Mutating a minibinder against a LysM domain-containing protein

Target, a LysM domain-containing protein from Dysgonomonadaceae: MEPVTPPVPHQEIKTVVLSEGKTLRLLALDLWGNREFWVYIYLANKDKIPNPNRVPSGTTLVLPEKSAYPINAADPHSVAKAKSLGDEVLRAF

Starting design, a 67-residue minibinder: GPEDADDADVRRASRRLRRILRRRGGRLSPRERREARRLIRQYPRNWIANHLPDELVEIVEDILAAA

In silico complex, binder last:
């Protein structure tokens, strides 16, 4: 009988494959209620997204937990912060 | 593929999309909607979305979401 050893502590990892016609903005809208939160999907997947302007359909993306970032679609400050960070990210590309 | 499109071509497509959207205030005929979707599908759609004025990007993404 092999002992069942739990792996290194982890949270359940959810992923999605970016489908045809989808953008990071649309994914953030579906996931968290506002397009501006796309930047947090980018930050969670930087190793797979070298350029947020060029994300092919078929890319597998890790969906970060909502609690990992300051995400609250009902809070204008949260949305404005995400927009400001997204604008900053895009200036590098 | 779309992600390999030359930057100059993508900028040209983005300008064409912007003209289509501004003409009608975002209320597109079925023909215009098909043209907009075609342009986005031919080019890096995240590039297009990231480089449109906010009011236009929401219209484009709503069109894509309705597909």
């Amino acid at each position: 009988m092999e002992p069942v050893t739990p792996p290194v502590p982890h949270q359940e990892i959810k992923t999605v494959v970016l489908s045809e016609g989808k953008t990071l903005r649309l994914l953030a809208l579906d996931l968290w209620g506002n397009r501006e939160f796309w930047v947090y999907i980018y930050l969670a997947n930087k190793d797979k997204i070298p350029n947020p302007n060029r994300v092919p359909s078929g890319t597998t993306l890790v969906l970060p937990e909502k609690s990992a970032y300051p995400i609250n679609a009902a809070d204008p400050h949260s949305v404005a912060k995400a927009k400001s960070l997204g604008d900053e990210v895009l200036r590098a590309f | 593929g779309p992600e390999d499109a030359d930057d100059a071509d993508v900028r040209r497509a983005s300008r064409r999309l912007r003209r289509i959207l501004r003409r009608r205030g975002g209320r597109l005929s079925p023909r215009e909607r098909r043209e907009a979707r075609r342009l986005i599908r031919q080019y890096p759609r995240n590039w297009i979305a990231n480089h449109l004025p906010d009011e236009l990007v929401e219209i484009v993404e709503d069109i894509l979401a309705a597909a």

The site takes in the target's loop residues Gly21 to Thr23 and Pro52 to Pro56, along with its helical residues Leu24, Arg25, Arg35, Glu36 and Leu90. The binder meets it with its N-terminal loop, the start of helix 1, and helices 3 and 4. Nothing here has been tested in the laboratory: all structures and effects on binding are computed.

Each variant is made from the template, the best design so far, and compared with it. Residues belong to the binder unless marked as the target's.

1. What does p.Trp47His do in helix 3?

Result: It is predicted to diminish binding greatly. Trp47 packs against target Asn53, and their backbones share a hydrogen bond. With histidine, the model finds no reliable placement for the binder. The backbone groups remain available, so the smaller, more polar ring probably supports this contact too poorly.

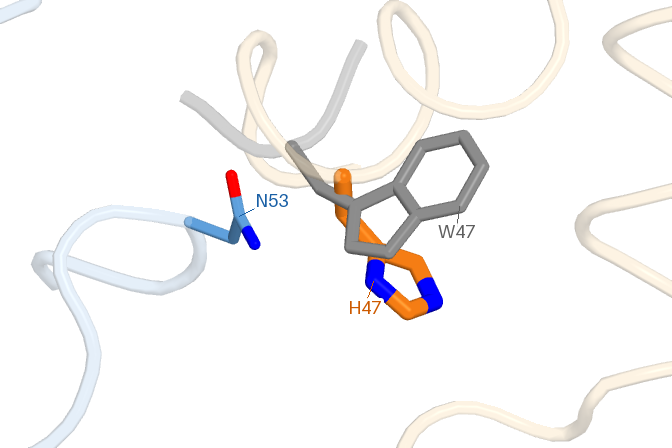
p.Trp47His beside target Asn53, with the old side chain gray, the new one orange and target residues blue. Here and below, any dashes link polar atoms that lie close in one sampled model; some don't hold up in repeat predictions, and the text doesn't count them.

2. How does p.Ala5Leu fare in the N-terminal loop?

Result: The variant is expected to be a much weaker binder. Ala5 hydrogen-bonds to target Arg54 through its backbone, whereas the leucine variant has no dependable binding mode. A bulkier side chain may disturb the loop shape that presents this backbone.

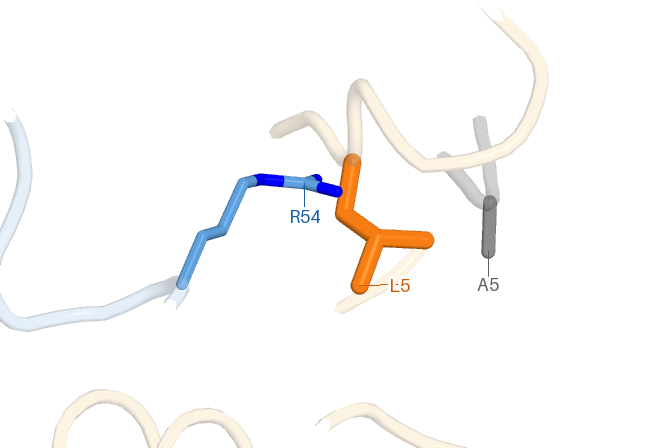
p.Ala5Leu near target Arg54, overlaid on the template's pose.

3. What follows from p.Asn46Met in helix 3?

Result: The calculation strongly disfavors it. Asn46 nestles against target Thr23, Asn53 and Val55 and hydrogen-bonds to the backbone of target Leu24. Methionine leaves the complex uncertain, plausibly because it is longer and lacks the amide for that bond.

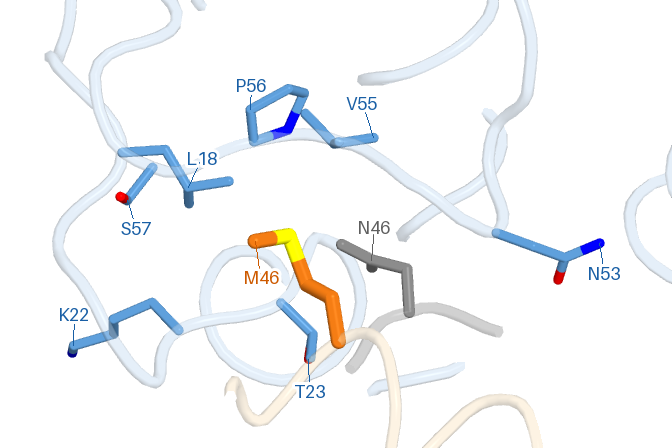
p.Asn46Met among target residues including Thr23, Asn53 and Val55.

4. How does p.Trp47Tyr + p.Glu55Arg, in helices 3 and 4, compare?

Result: Predicted binding is about the same, and the template stays. Tyr47 preserves both the backbone hydrogen bond and the packing with target Asn53, suggesting that tyrosine's ring can stand in where histidine's cannot. Position 55 has no lasting target contact with either charge.

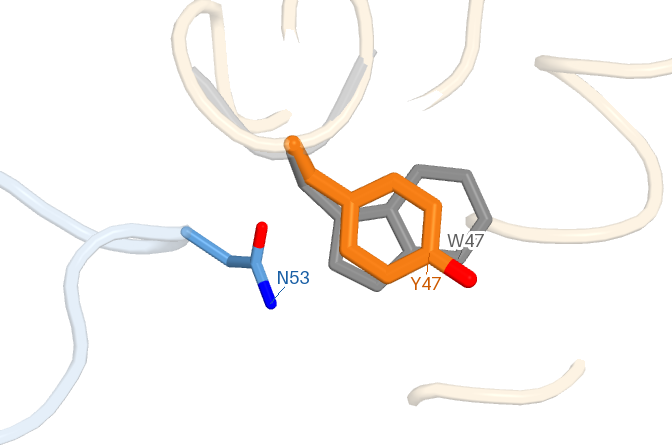
p.Trp47Tyr beside target Asn53.

5. What is the effect of p.Ala49Met in helix 3?

Result: It is predicted to boost binding, and this variant becomes the template. Like alanine, Met49 only grazes target Thr23 and Arg25. Elsewhere, Val57 now packs against target Arg35 and Glu58 stops doing so. Arg45 loses its salt bridge to target Glu20, and Glu61 its hydrogen bond to target Thr23. These shifts do not clearly explain the gain.

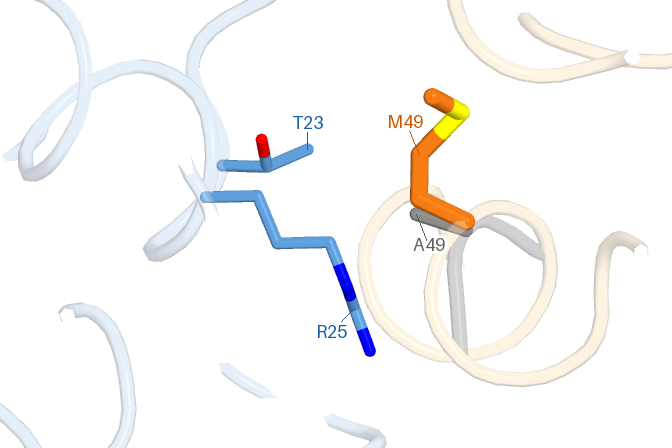
p.Ala49Met near target Thr23 and Arg25.

6. What happens with p.Asn46Arg + p.Glu58Gln, in helices 3 and 4?

Result: By the model, this variant is far less likely to bind, and no convincing complex forms. Glu58 hardly reaches target Arg35 in the template, while Asn46 is closely surrounded and bonded to the target backbone. The long, charged arginine is the likelier cause, though the pair does not isolate it.

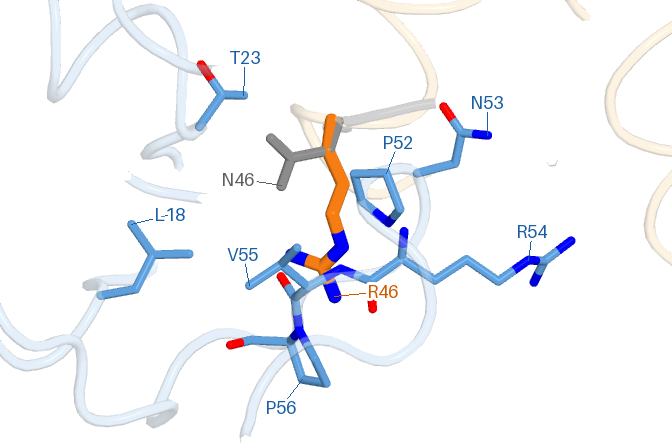
p.Asn46Arg near target Thr23, Asn53 and Val55, overlaid on the template's pose.

7. How does the model judge p.Val10Pro + p.Trp47Tyr, in helices 1 and 3?

Result: The variant is predicted to bind much worse, with no trustworthy pose. Val10 only brushes target Arg54, and Tyr47 kept the contacts with target Asn53 in variant 4. Suspicion therefore falls on proline, which lacks a backbone NH and could distort helix 1.

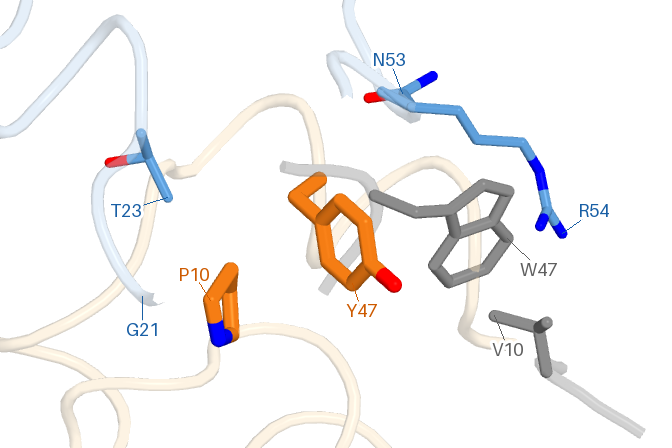
p.Val10Pro + p.Trp47Tyr with target Gly21, Thr23, Asn53 and Arg54.

8. What comes of p.Asn50Met + p.Glu61Gly, in helices 3 and 4?

Result: The pair is heavily disfavored by the calculation, and the binder's placement becomes unreliable. Asn50 hydrogen-bonds to target Arg25, Asn53 and the Pro52 backbone, and rests against target Leu90. Glu61 packs against target Arg35 and forms a salt bridge with it. Methionine and glycine cannot supply these polar contacts, so either mutation could be responsible.

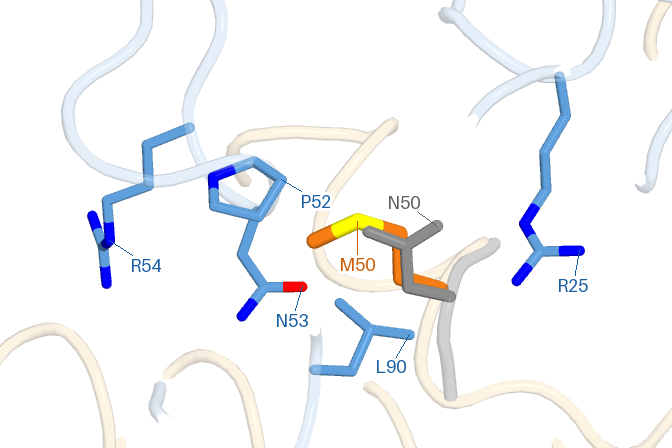
p.Asn50Met near target Arg25, Pro52, Asn53 and Leu90, overlaid on the template's pose.

9. What does p.Pro44Phe do in the loop before helix 3?

Result: A much weaker binder is expected. Pro44 lies against target Arg54; with phenylalanine, the model settles on no clear arrangement. The larger ring may crowd that arginine, or the loop may need proline's rigidity.

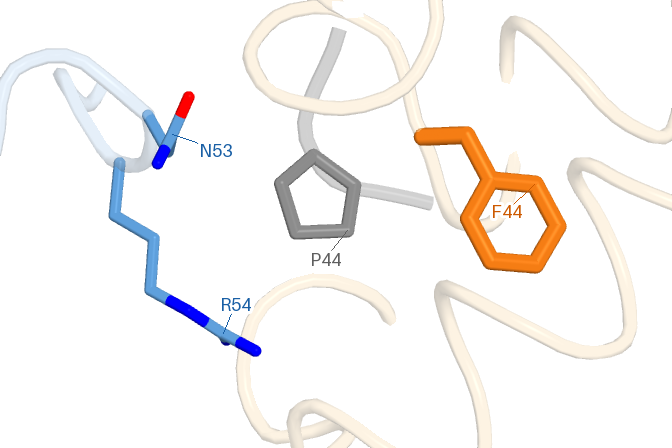
p.Pro44Phe near target Asn53 and Arg54, overlaid on the template's pose.

10. How does p.Glu3Asp + p.Ser14Met, in the N-terminal loop and helix 1, perform?

Result: The variant is predicted to bind better and becomes the template, keeping Met49. Asp3 retains the backbone hydrogen bond to target Arg54 and the packing on target Pro56, but no longer packs against Arg54. Neither Ser14 nor Met14 has a steady target contact. Also lost are Pro44's packing on target Arg54, Val57's on target Arg35, and Asp54's salt bridge to target Lys83. The contacts leave the gain unexplained. Methionine may stabilize the helix better than serine, but neither mutation can be credited alone.

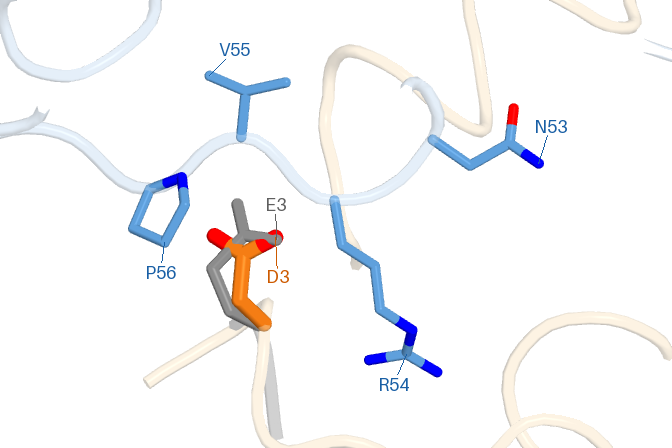
p.Glu3Asp beside target Asn53, Arg54, Val55 and Pro56.

11. What is the outcome of p.Asn50Leu + p.Glu61Asp, in helices 3 and 4?

Result: It is predicted to diminish binding sharply, leaving no credible pose. Leucine is close to asparagine in size but cannot make its hydrogen bonds to target Arg25, Pro52 and Asn53. Aspartate keeps Glu61's charge, yet may be too short to pair with target Arg35. The two effects cannot be separated here.

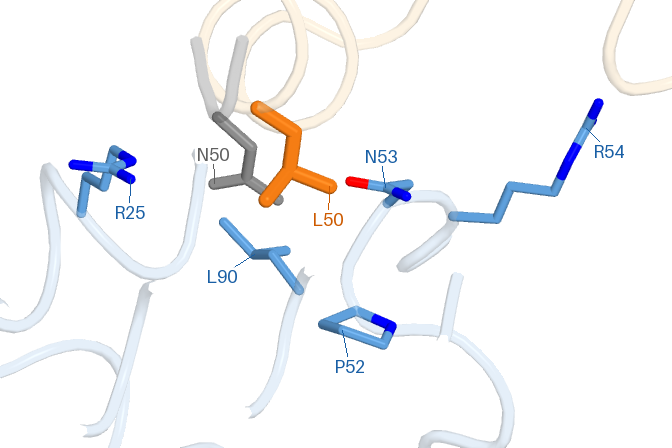
p.Asn50Leu near target Arg25, Pro52, Asn53 and Leu90, overlaid on the template's pose.

12. How does p.Asn46Lys fare in helix 3?

Result: The model makes this variant much less likely to bind and cannot place it reliably. Lysine can donate hydrogen bonds, but its long, charged side chain probably does not fit where Asn46 reaches the backbone of target Leu24.

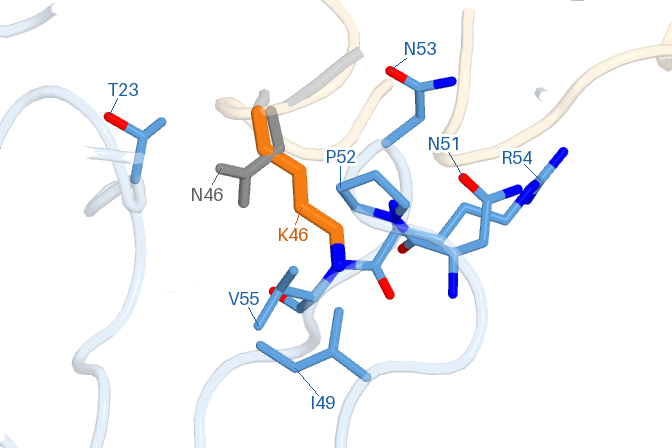
p.Asn46Lys near target Thr23, Asn53 and Val55, overlaid on the template's pose.

13. What does p.Asn50Met do by itself?

Result: It is strongly disfavored by the calculation. No well-defined complex remains, even with Glu61 intact, so this mutation could account for variant 8 unaided. Hydrophobic contact with target Leu90 seems a poor substitute for the amide's hydrogen bonds to target Arg25, Pro52 and Asn53.

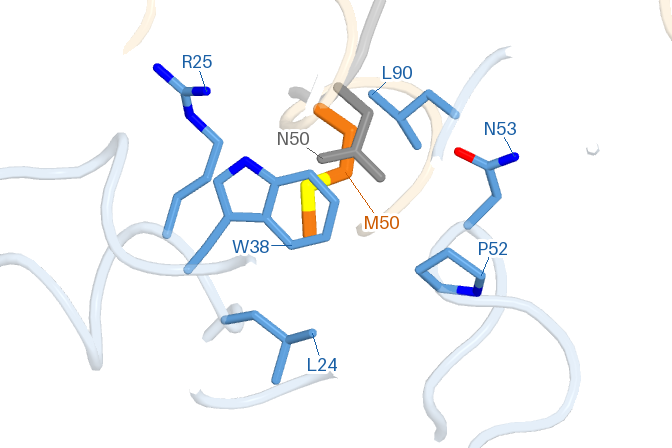
p.Asn50Met among target residues including Arg25, Pro52, Asn53 and Leu90.

14. What follows from p.Asp6Trp + p.Asn46Gln, in the N-terminal loop and helix 3?

Result: The variant is predicted to bind far worse, and its pose is uncertain. Asp6 makes only glancing contact with target Arg54. Glutamine keeps Asn46's amide but adds a carbon, which may misalign it with the target Leu24 backbone. The bulky tryptophan could also be at fault.

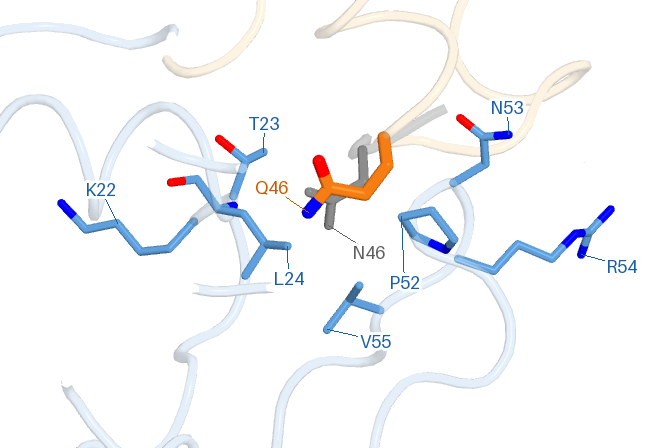
p.Asn46Gln among target residues including Thr23, Leu24, Asn53 and Val55.

15. How does p.Asp7Gln + p.Val10Ile, both in helix 1, compare?

Result: It is expected to be a far weaker binder. The model still places it on the target, but Asp7's salt bridge to target Arg54 gives way to a faint touch from neutral glutamine. Ile10, like valine, only skims that arginine. The missing charge is the likelier explanation, although it is not tested separately.

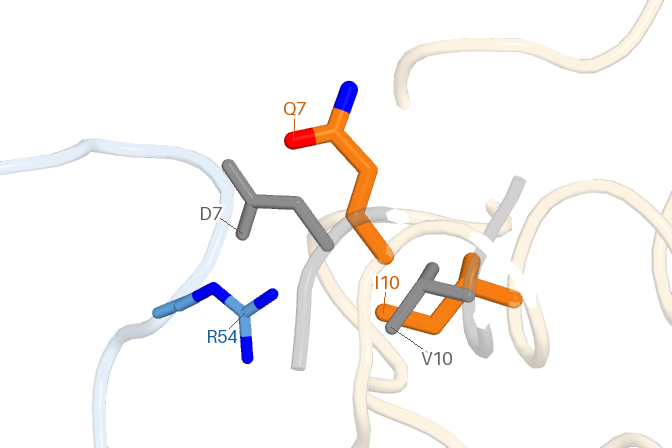
p.Asp7Gln + p.Val10Ile beside target Arg54.

16. What is the effect of p.Asp6Ser in the N-terminal loop?

Result: The calculation is essentially indifferent, and the template is kept. Aspartate and serine both sit at the fringe of target Arg54. Being near that arginine apparently does not make an acid useful: unlike Asp7, Asp6 has no salt bridge to lose.

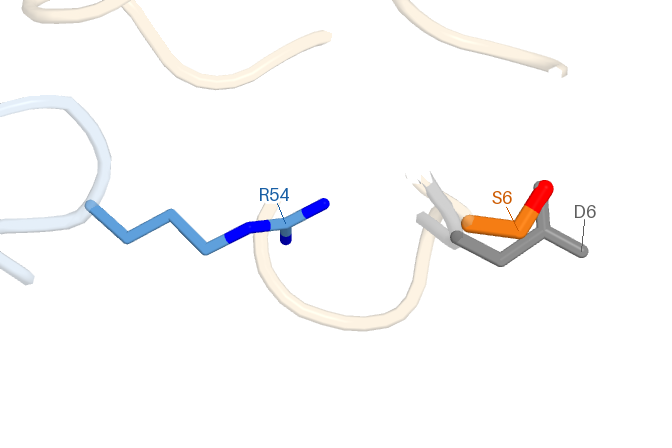
p.Asp6Ser near target Arg54.

17. What happens with p.Asp3Gly + p.Ala5Gly, both in the N-terminal loop?

Result: The pair is predicted to diminish binding severely, with no dependable complex. In the template, both backbones hydrogen-bond to target Arg54, and Asp3 lies against target Pro56. Glycines keep those backbone groups, but may make the loop too flexible while removing side-chain packing.

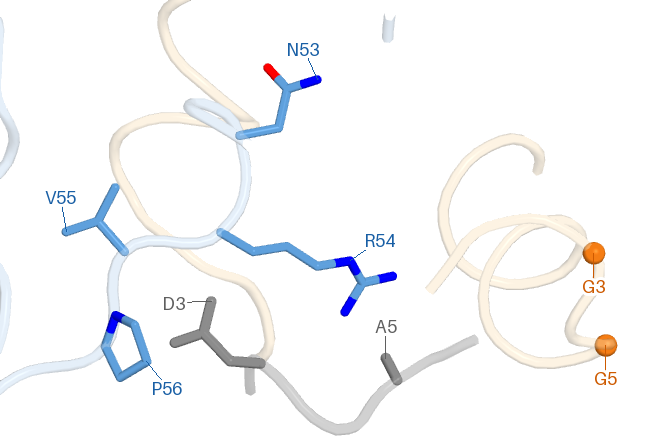
p.Asp3Gly + p.Ala5Gly near target Asn53 to Pro56, overlaid on the template's pose.

18. How does the model judge p.Asn46Tyr + p.Met49Tyr in helix 3?

Result: The variant is far less likely to bind, by the model, which finds no secure placement. In this template, Met49 hydrogen-bonds through its backbone to target Arg25. A ring at position 46 probably overfills asparagine's space between target Thr23, Asn53 and Val55; the share due to Tyr49 is unknown.

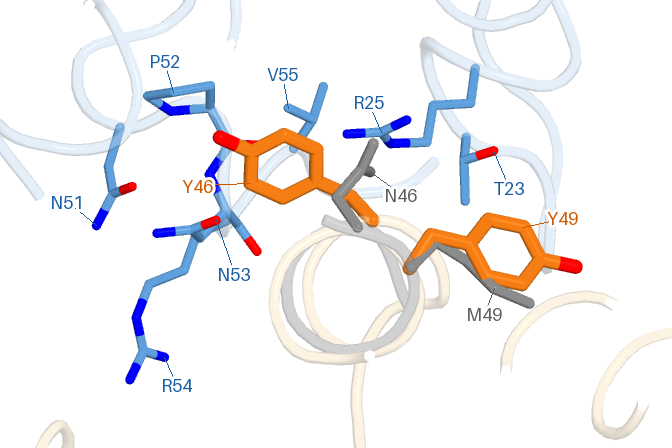
p.Asn46Tyr + p.Met49Tyr near target Thr23, Arg25, Asn53 and Val55, overlaid on the template's pose.

The best design overall is variant 10, carrying p.Glu3Asp + p.Ser14Met + p.Ala49Met. It is predicted to bind better than the starting design, with a confidently modelled interface.

Final sequence: GPDDADDADVRRAMRRLRRILRRRGGRLSPRERREARRLIRQYPRNWIMNHLPDELVEIVEDILAAA

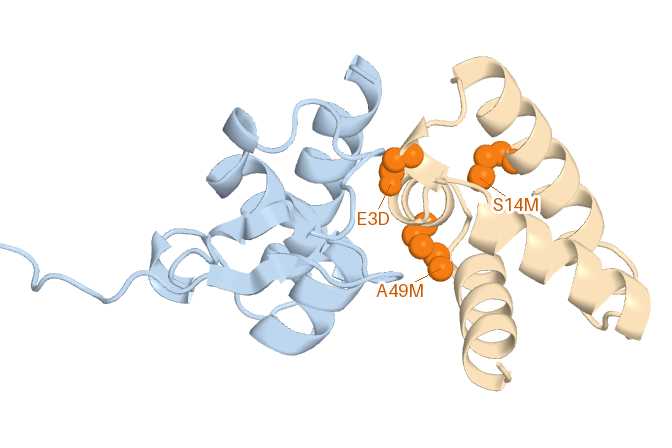
The final complex, with the target pale blue, the binder pale orange and the side chains that differ from the start as orange spheres.

What does this target want from a binder? The predictions favor short amides on helix 3: Asn46 reaching the backbone of target Leu24, and Asn50 bonding to target Arg25, Pro52 and Asn53. Every variant replacing either fares much worse. Position 47 appears to need a large aromatic against target Asn53, tryptophan or possibly tyrosine, but not histidine.

Around target Arg54, the predictions favor an acid at position 7, proline at 44, and a loop that offers backbone hydrogen bonds from Asp3 and Ala5. Glu61 pairs with target Arg35 and is sensible to keep, though it is never mutated alone. Met49 is favored over alanine, and Asp3 with Met14 is favored as a pair, while positions 6 and 55 seem to allow some change.

The model argues against longer or hydrophobic replacements for the two asparagines and against bulk at positions 5 and 44. Paired glycines in the N-terminal loop are also disfavored, as, probably, is proline within helix 1.